The target is the pyrroloquinoline quinone biosynthesis peptide chaperone PqqD, from Pseudomonadota.

Target sequence: MSETITITAENIIEISPMYLFRWEEPQQAYVLLYPEGIVKVNETGAEILKLCDGINTVSEVITKLNDKYSTDVTESINKFLEVAHAKGWVRIKS

Starting binder sequence: SEEKDEELEELIKLIEKAEKRLEKFLEEEEIDVISAFLAIRYGIEIIKRGLKLIKEGGVSEEVIKKLIIAIIKFLKVARKVLKKLIKQFQ

The predicted pose of the binder on its target:
Amino acid sequence: MSETITITAENIIEISPMYLFRWEEPQQAYVLLYPEGIVKVNETGAEILKLCDGINTVSEVITKLNDKYSTDVTESINKFLEVAHAKGWVRIKS
Amino acid sequence: SEEKDEELEELIKLIEKAEKRLEKFLEEEEIDVISAFLAIRYGIEIIKRGLKLIKEGGVSEEVIKKLIIAIIKFLKVARKVLKKLIKQFQ
Repeated sequence: MSETITITAENIIEISPMYLFRWEEPQQAYVLLYPEGIVKVNETGAEILKLCDGINTVSEVITKLNDKYSTDVTESINKFLEVAHAKGWVRIKS
Repeated sequence: SEEKDEELEELIKLIEKAEKRLEKFLEEEEIDVISAFLAIRYGIEIIKRGLKLIKEGGVSEEVIKKLIIAIIKFLKVARKVLKKLIKQFQ
């Protein structure tokens, strides 16, 4: 049985302090700046990261984006958050 | 407050990571200009966040001293990297 390391709906997520999340005019994209370099974030990822403020729960992030897009993007959000957490872009605050 | 102190100490560790990245540039035969400026920019941005936190209040004098030391070390290495870059363009 593999250990499930997943973010739960009750978790509060924040962008790791290691990363500076910024709009960059030359790239016309949001980026995550860190000591070793820069990561470009696509438009969907950026919208999710804007809500990873250390205040919203995952459930609240999902609700807000489902409302914003008038469609169910729950699976896409959960997949993004799992990848972002694995890469260290976000961390669980509580 | 303890919470504010911990938050600033976390930023201090990030400044130290930026310092270590910059030290690696000094070991290279030729510095990649874009990477060096990104690392310097990163350190400056973290320093700005630290100063903002101090302005908000609640950080102990002890932790403020740690931040000042980290800034001095970062600036010393950043100066060395920039001087090496100037020589590299000759």

All structures and binding outcomes here are computed predictions, not laboratory measurements.

## Mutant 1

Do the binder replacements E to D at position 10, L to F at 38 and Y to E at 42 push affinity up or down? Far down, the prediction says, so the starting design remains the template, the best design so far. Its Y42 lies against target M18, L20, L33, Y34 and P35 and hydrogen-bonds to the M18 backbone. The mutant cannot be placed reliably, perhaps because a charge suits that hydrophobic patch poorly.

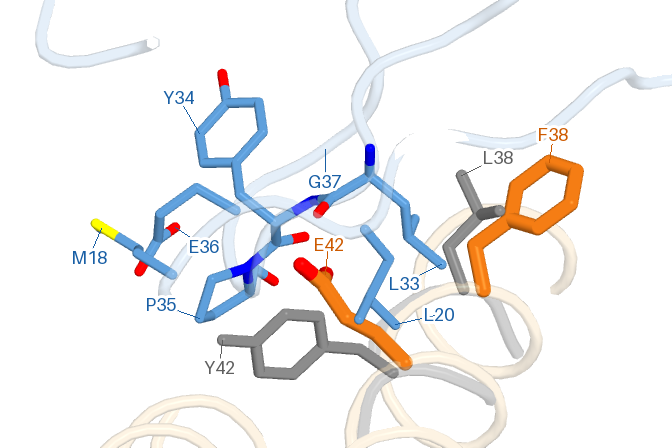
Y to E at 42 and L to F at 38, overlaid on the template's pose, with old side chains gray, new ones orange and target residues, including L20 and L33, blue. Here and below, any dashes link polar atoms that lie close in one sampled model; only those that persist from model to model count as bonds in the text.

## Mutant 2

What is the expected outcome of R to V at position 21, R to Y at 41, I to W at 46 and R to Y at 49? Binding is likely much impaired. The template's R21 and R41 form salt bridges with target E36 and E24, which neither new side chain can do. With no dependable pose, the cause stays uncertain.

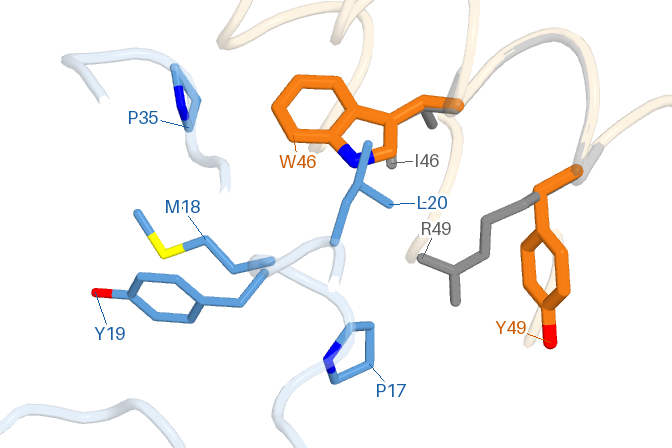
R to Y at 49 and I to W at 46, overlaid on the template's pose near target P17 and L20.

## Mutant 3

Suppose we make L to A at position 14, K to R at 17, I to E at 34 and R to K at 49. Would the binder be poorer? No, it is predicted to be better, and becomes the template. Where K17 only grazed target P35, R17 rests against M18 and P35 and takes over the E36 salt bridge from binder R21. This may outweigh A14 and K49 losing contact with target P17. Binder E34 finds no steady partner.

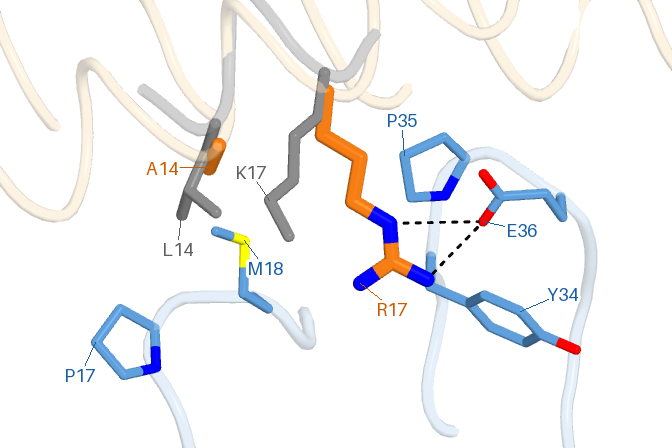
K to R at 17 and L to A at 14, beside target M18, P35 and E36.

## Mutant 4

Which way does affinity move with Y to K at position 42 and E to Q at 45? Sharply down, by prediction, with no trustworthy pose. The binder gives up both its aromatic ring at 42 and the charge that pairs with target R22, and either loss could matter.

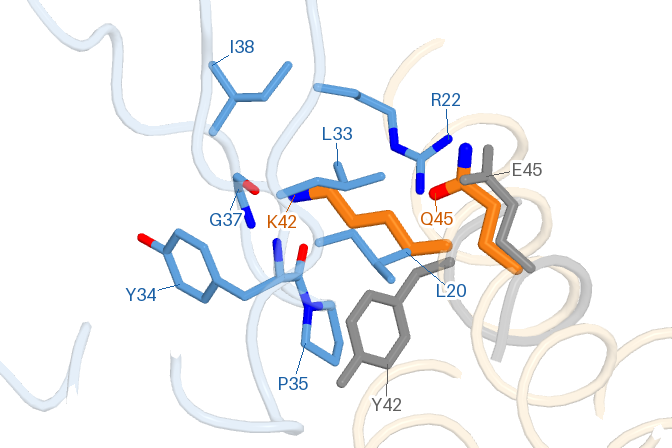
Y to K at 42 and E to Q at 45, overlaid on the template's pose near target L20, R22 and Y34.

## Mutant 5

How should R to W at position 21 and K to H at 49 compare with the template? Binding is expected to be greatly impaired. W21 keeps arginine's contacts with target P35 and E36 and adds G37, which binder L38 loses. H49 drops a faint contact with target L20. These small shifts do not explain so large a fall.

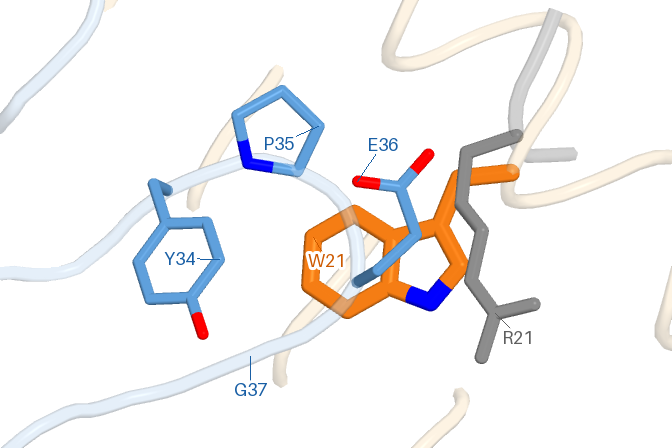
R to W at 21, beside target P35, E36 and G37.

## Mutant 6

With A to E at position 18 and L to A at 38, would the binder be poorer? Yes, far poorer in the prediction, and its placement is uncertain. Alanine is probably too short to cover target L33, G37 and I38 as leucine does, while position 18 brings a charge near target P35.

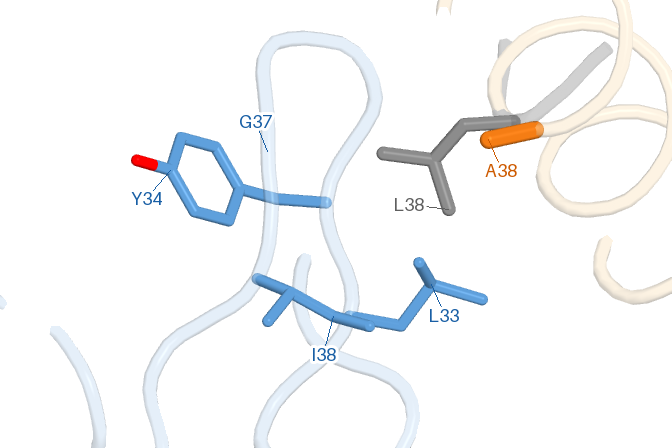
L to A at 38, overlaid on the template's pose near target L33, G37 and I38.

## Mutant 7

Do E to D at position 7, A to V at 18 and I to M at 46 send affinity up or down? Up, as modelled, and all three enter the template. D7 gains a salt bridge with target R91, V18 sits against target P35 where alanine hardly reached, and M46 keeps the contact with target L20. Binder L11 and K49 also engage target P17, so the credit cannot be assigned to one replacement.

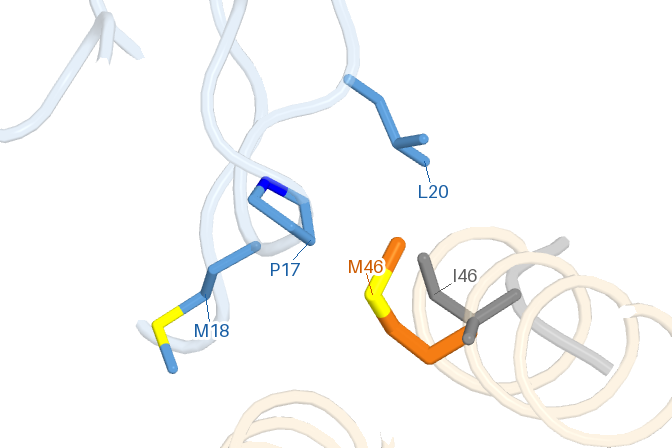
I to M at 46, beside target P17, M18 and L20.

## Mutant 8

What should follow from D to E at position 7, R to K at 17, L to Y at 38 and M to V at 46? Much weaker predicted binding. Y38 adds hydrogen bonds to the target backbone at Y34 and G37, and V46 still meets target L20. But the salt bridges to target R91 and E36 disappear: keeping a charge does not guarantee keeping its partner.

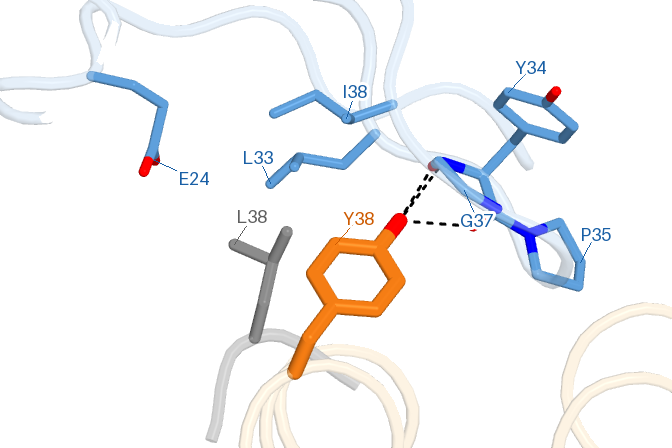
L to Y at 38, beside target L33, Y34 and G37.

## Mutant 9

Suppose the binder carries E to N at position 10, R to W at 17, R to Y at 41 and K to Q at 49. Is it poorer? Yes, it is predicted to be. N10 stays against target P17, and both rings find surface to cover. That apparently fails to repay the arginines' salt bridges to target E36 and E24 and lysine's hydrogen bond to P17.

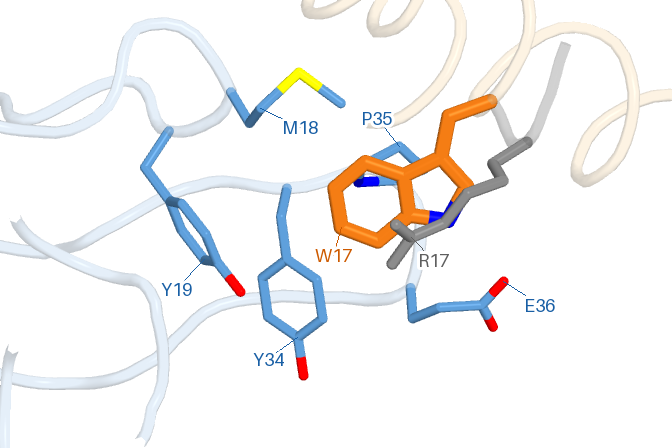
R to W at 17, beside target M18, Y34 and P35.

## Mutant 10

Does affinity rise or fall with E to L at position 10, A to Y at 14 and Y to V at 42? It is computed to fall steeply. L10 still meets target P17, and Y14 adds backbone hydrogen bonds to target M18 and L33. V42, however, reaches neither M18 nor L33, suggesting that a tyrosine elsewhere is no substitute.

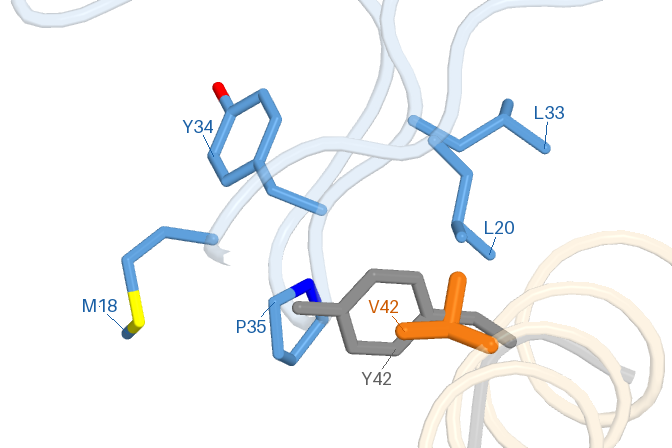
Y to V at 42, among target M18, L20, L33, Y34 and P35.

## Mutant 11

What is expected from D to E at position 7, K to S at 13, K to R at 24 and K to R at 49? Binding is likely impaired. R49 adds a hydrogen bond to the backbone of target Y19 but approaches the like-charged R22, and E7 again loses the bridge to target R91. Both may cost something, whereas binder S13 and R24 make little or no contact.

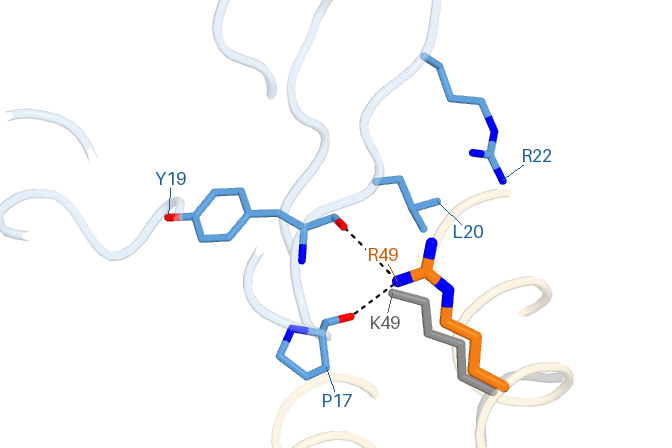
K to R at 49, beside target P17, Y19 and R22.

## Mutant 12

Would V to L at position 18, R to I at 21, Y to V at 42 and M to L at 46 make a poorer binder? Yes, a far poorer one is predicted, without a reliable pose. I21 and V42 cannot supply the old side chains' hydrogen bonds to target E36 and M18, a plausible part of the cause.

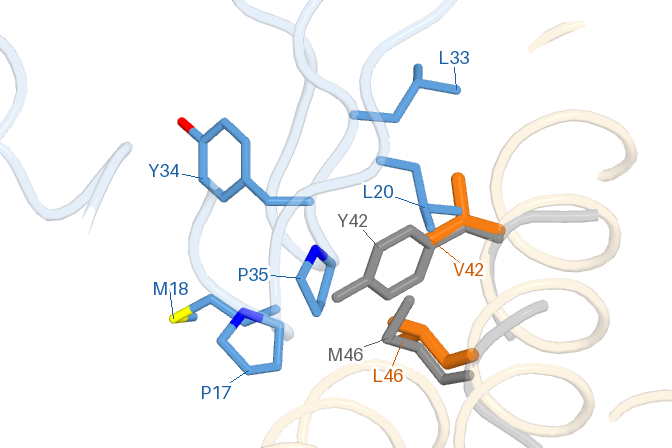
Y to V at 42 and M to L at 46, near target M18, L20 and L33.

## Mutant 13

Do E to Q at position 34, L to I at 38, R to F at 41 and E to Q at 45 push affinity up or down? Neither, it seems from the prediction, so the template stays. The salt bridges to target E24 and R22 go, and binder Q34 and I38 make only light contact. F41 lies against target R22 and L33, which may compensate.

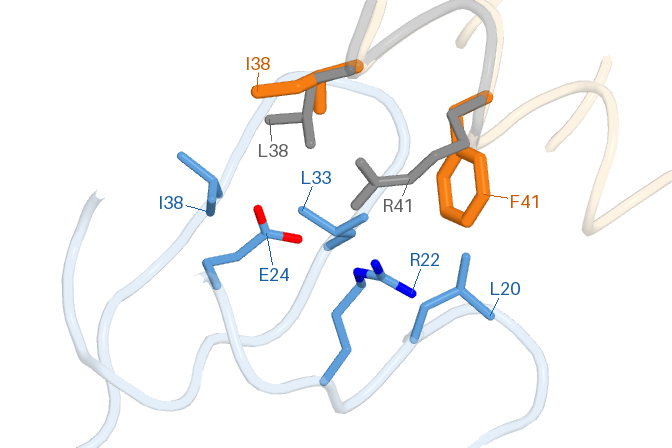
R to F at 41 and L to I at 38, beside target R22, E24 and L33.

## Mutant 14

How should R to M at position 17, E to K at 34, R to F at 41 and K to T at 49 fare? Binding is expected to weaken. F41 again meets target R22 and L33, and K34 merely brushes target Q27. Likelier causes are M17 losing the bridge to target E36 and T49 losing the hydrogen bond to target P17.

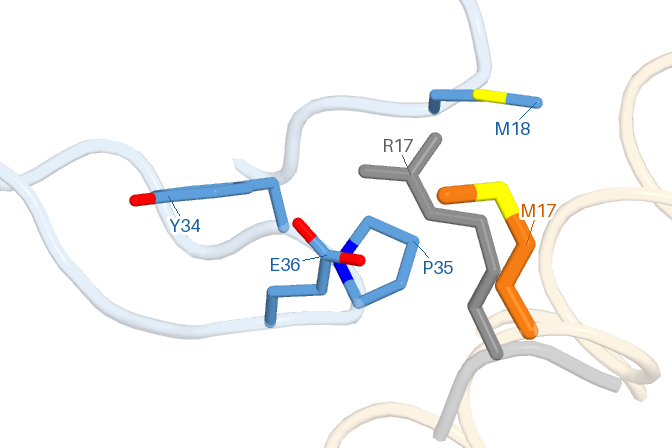
R to M at 17, beside target P35 and E36.

## Mutant 15

Imagine V to L at position 18, L to V at 38 and K to F at 49. Is this a poorer binder? Yes, much poorer, as modelled. L18 still meets target P35, but the shorter V38 loses target I38 and scarcely reaches L33. F49 rests on target P17 without lysine's hydrogen bond, and binder L11 leaves that proline.

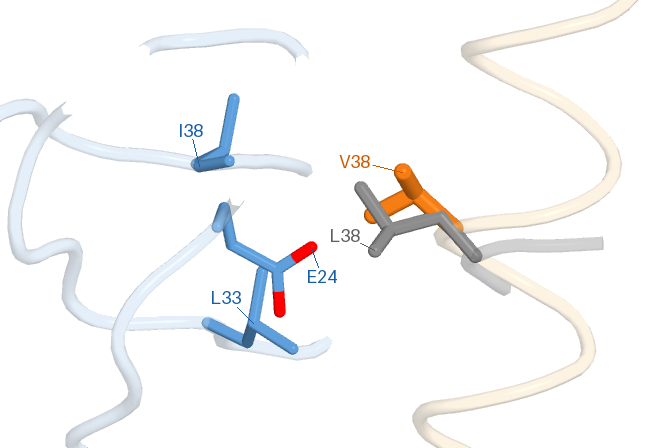
L to V at 38, beside target L33 and I38.

## Mutant 16

Which way do R to M at position 17 and E to V at 45 move affinity? A long way down, the prediction says. Both keep nonpolar contacts but lose their salt bridges, to target E36 and R22 respectively. Binder D7, L11 and K49 also lose contacts, suggesting a wider loosening.

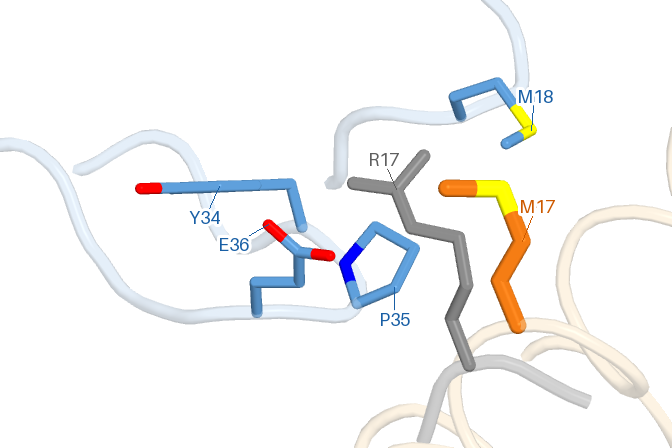
R to M at 17, near target M18, P35 and E36.

## Mutant 17

What is the expected outcome of E to I at position 10 and A to G at 36? Binding is likely improved, and both are kept. E10 lay against target P17, whereas I10 meets M18, plausibly a good hydrophobic match. Binder E34 gains a hydrogen bond to target Q27. Position 36 has no steady contact before or after, though it could act indirectly.

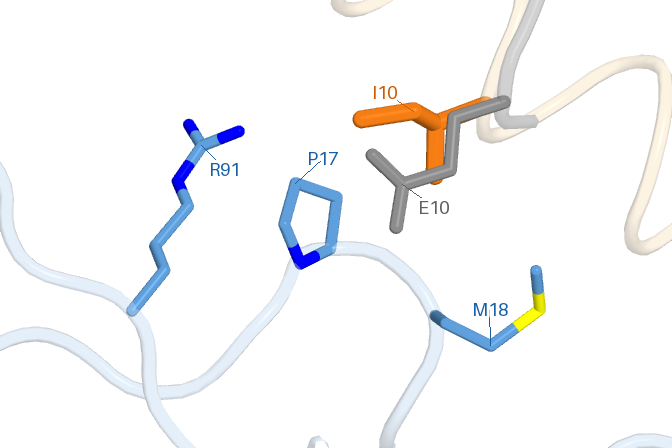
E to I at 10, beside target P17, M18 and R91.

## What the target wants

Mutant 17, which inherits the replacements of mutants 3 and 7, is the best overall, with a confidently modelled interface and far better predicted binding than the start.

Final sequence: SEEKDEDLEILIKAIERVEKRLEKFLEEEEIDVESGFLAIRYGIEMIKKGLKLIKEGGVSEEVIKKLIIAIIKFLKVARKVLKKLIKQFQ

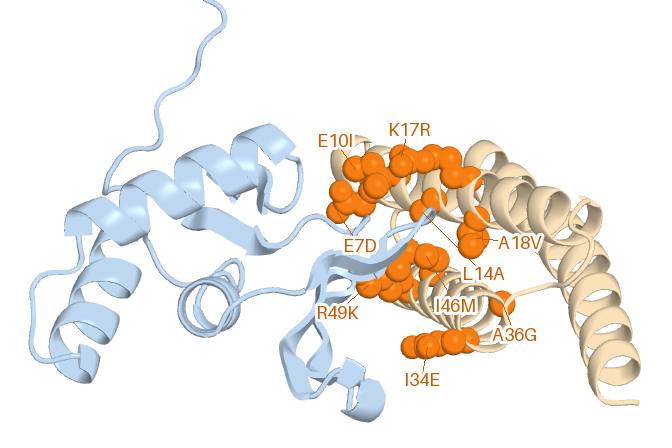
The final complex, with the target pale blue, the binder pale orange and side chains that differ from the start as orange spheres.

On the binder's second helix, the predictions favor tyrosine at 42, covering the hydrophobic patch and bonding to the backbone of target M18. Leucine at 38 and methionine at 46 flank it, and lysine at 49 bonds to the backbone of target P17. The salt bridges from binder R41 and E45 appear negotiable, at least with phenylalanine at 41 and glutamine at 45.

On the first helix, they favor aspartate at 7 for target R91, arginines at 17 and 21 for target E36, and nonpolar side chains at 10, 11, 14 and 18 for target P17, M18 and P35.

Because replacements always come in groups, these preferences are inferences. Still, the predictions argue against replacing binder Y42, R17 or R21, shrinking L38, or putting an uncharged residue at 49.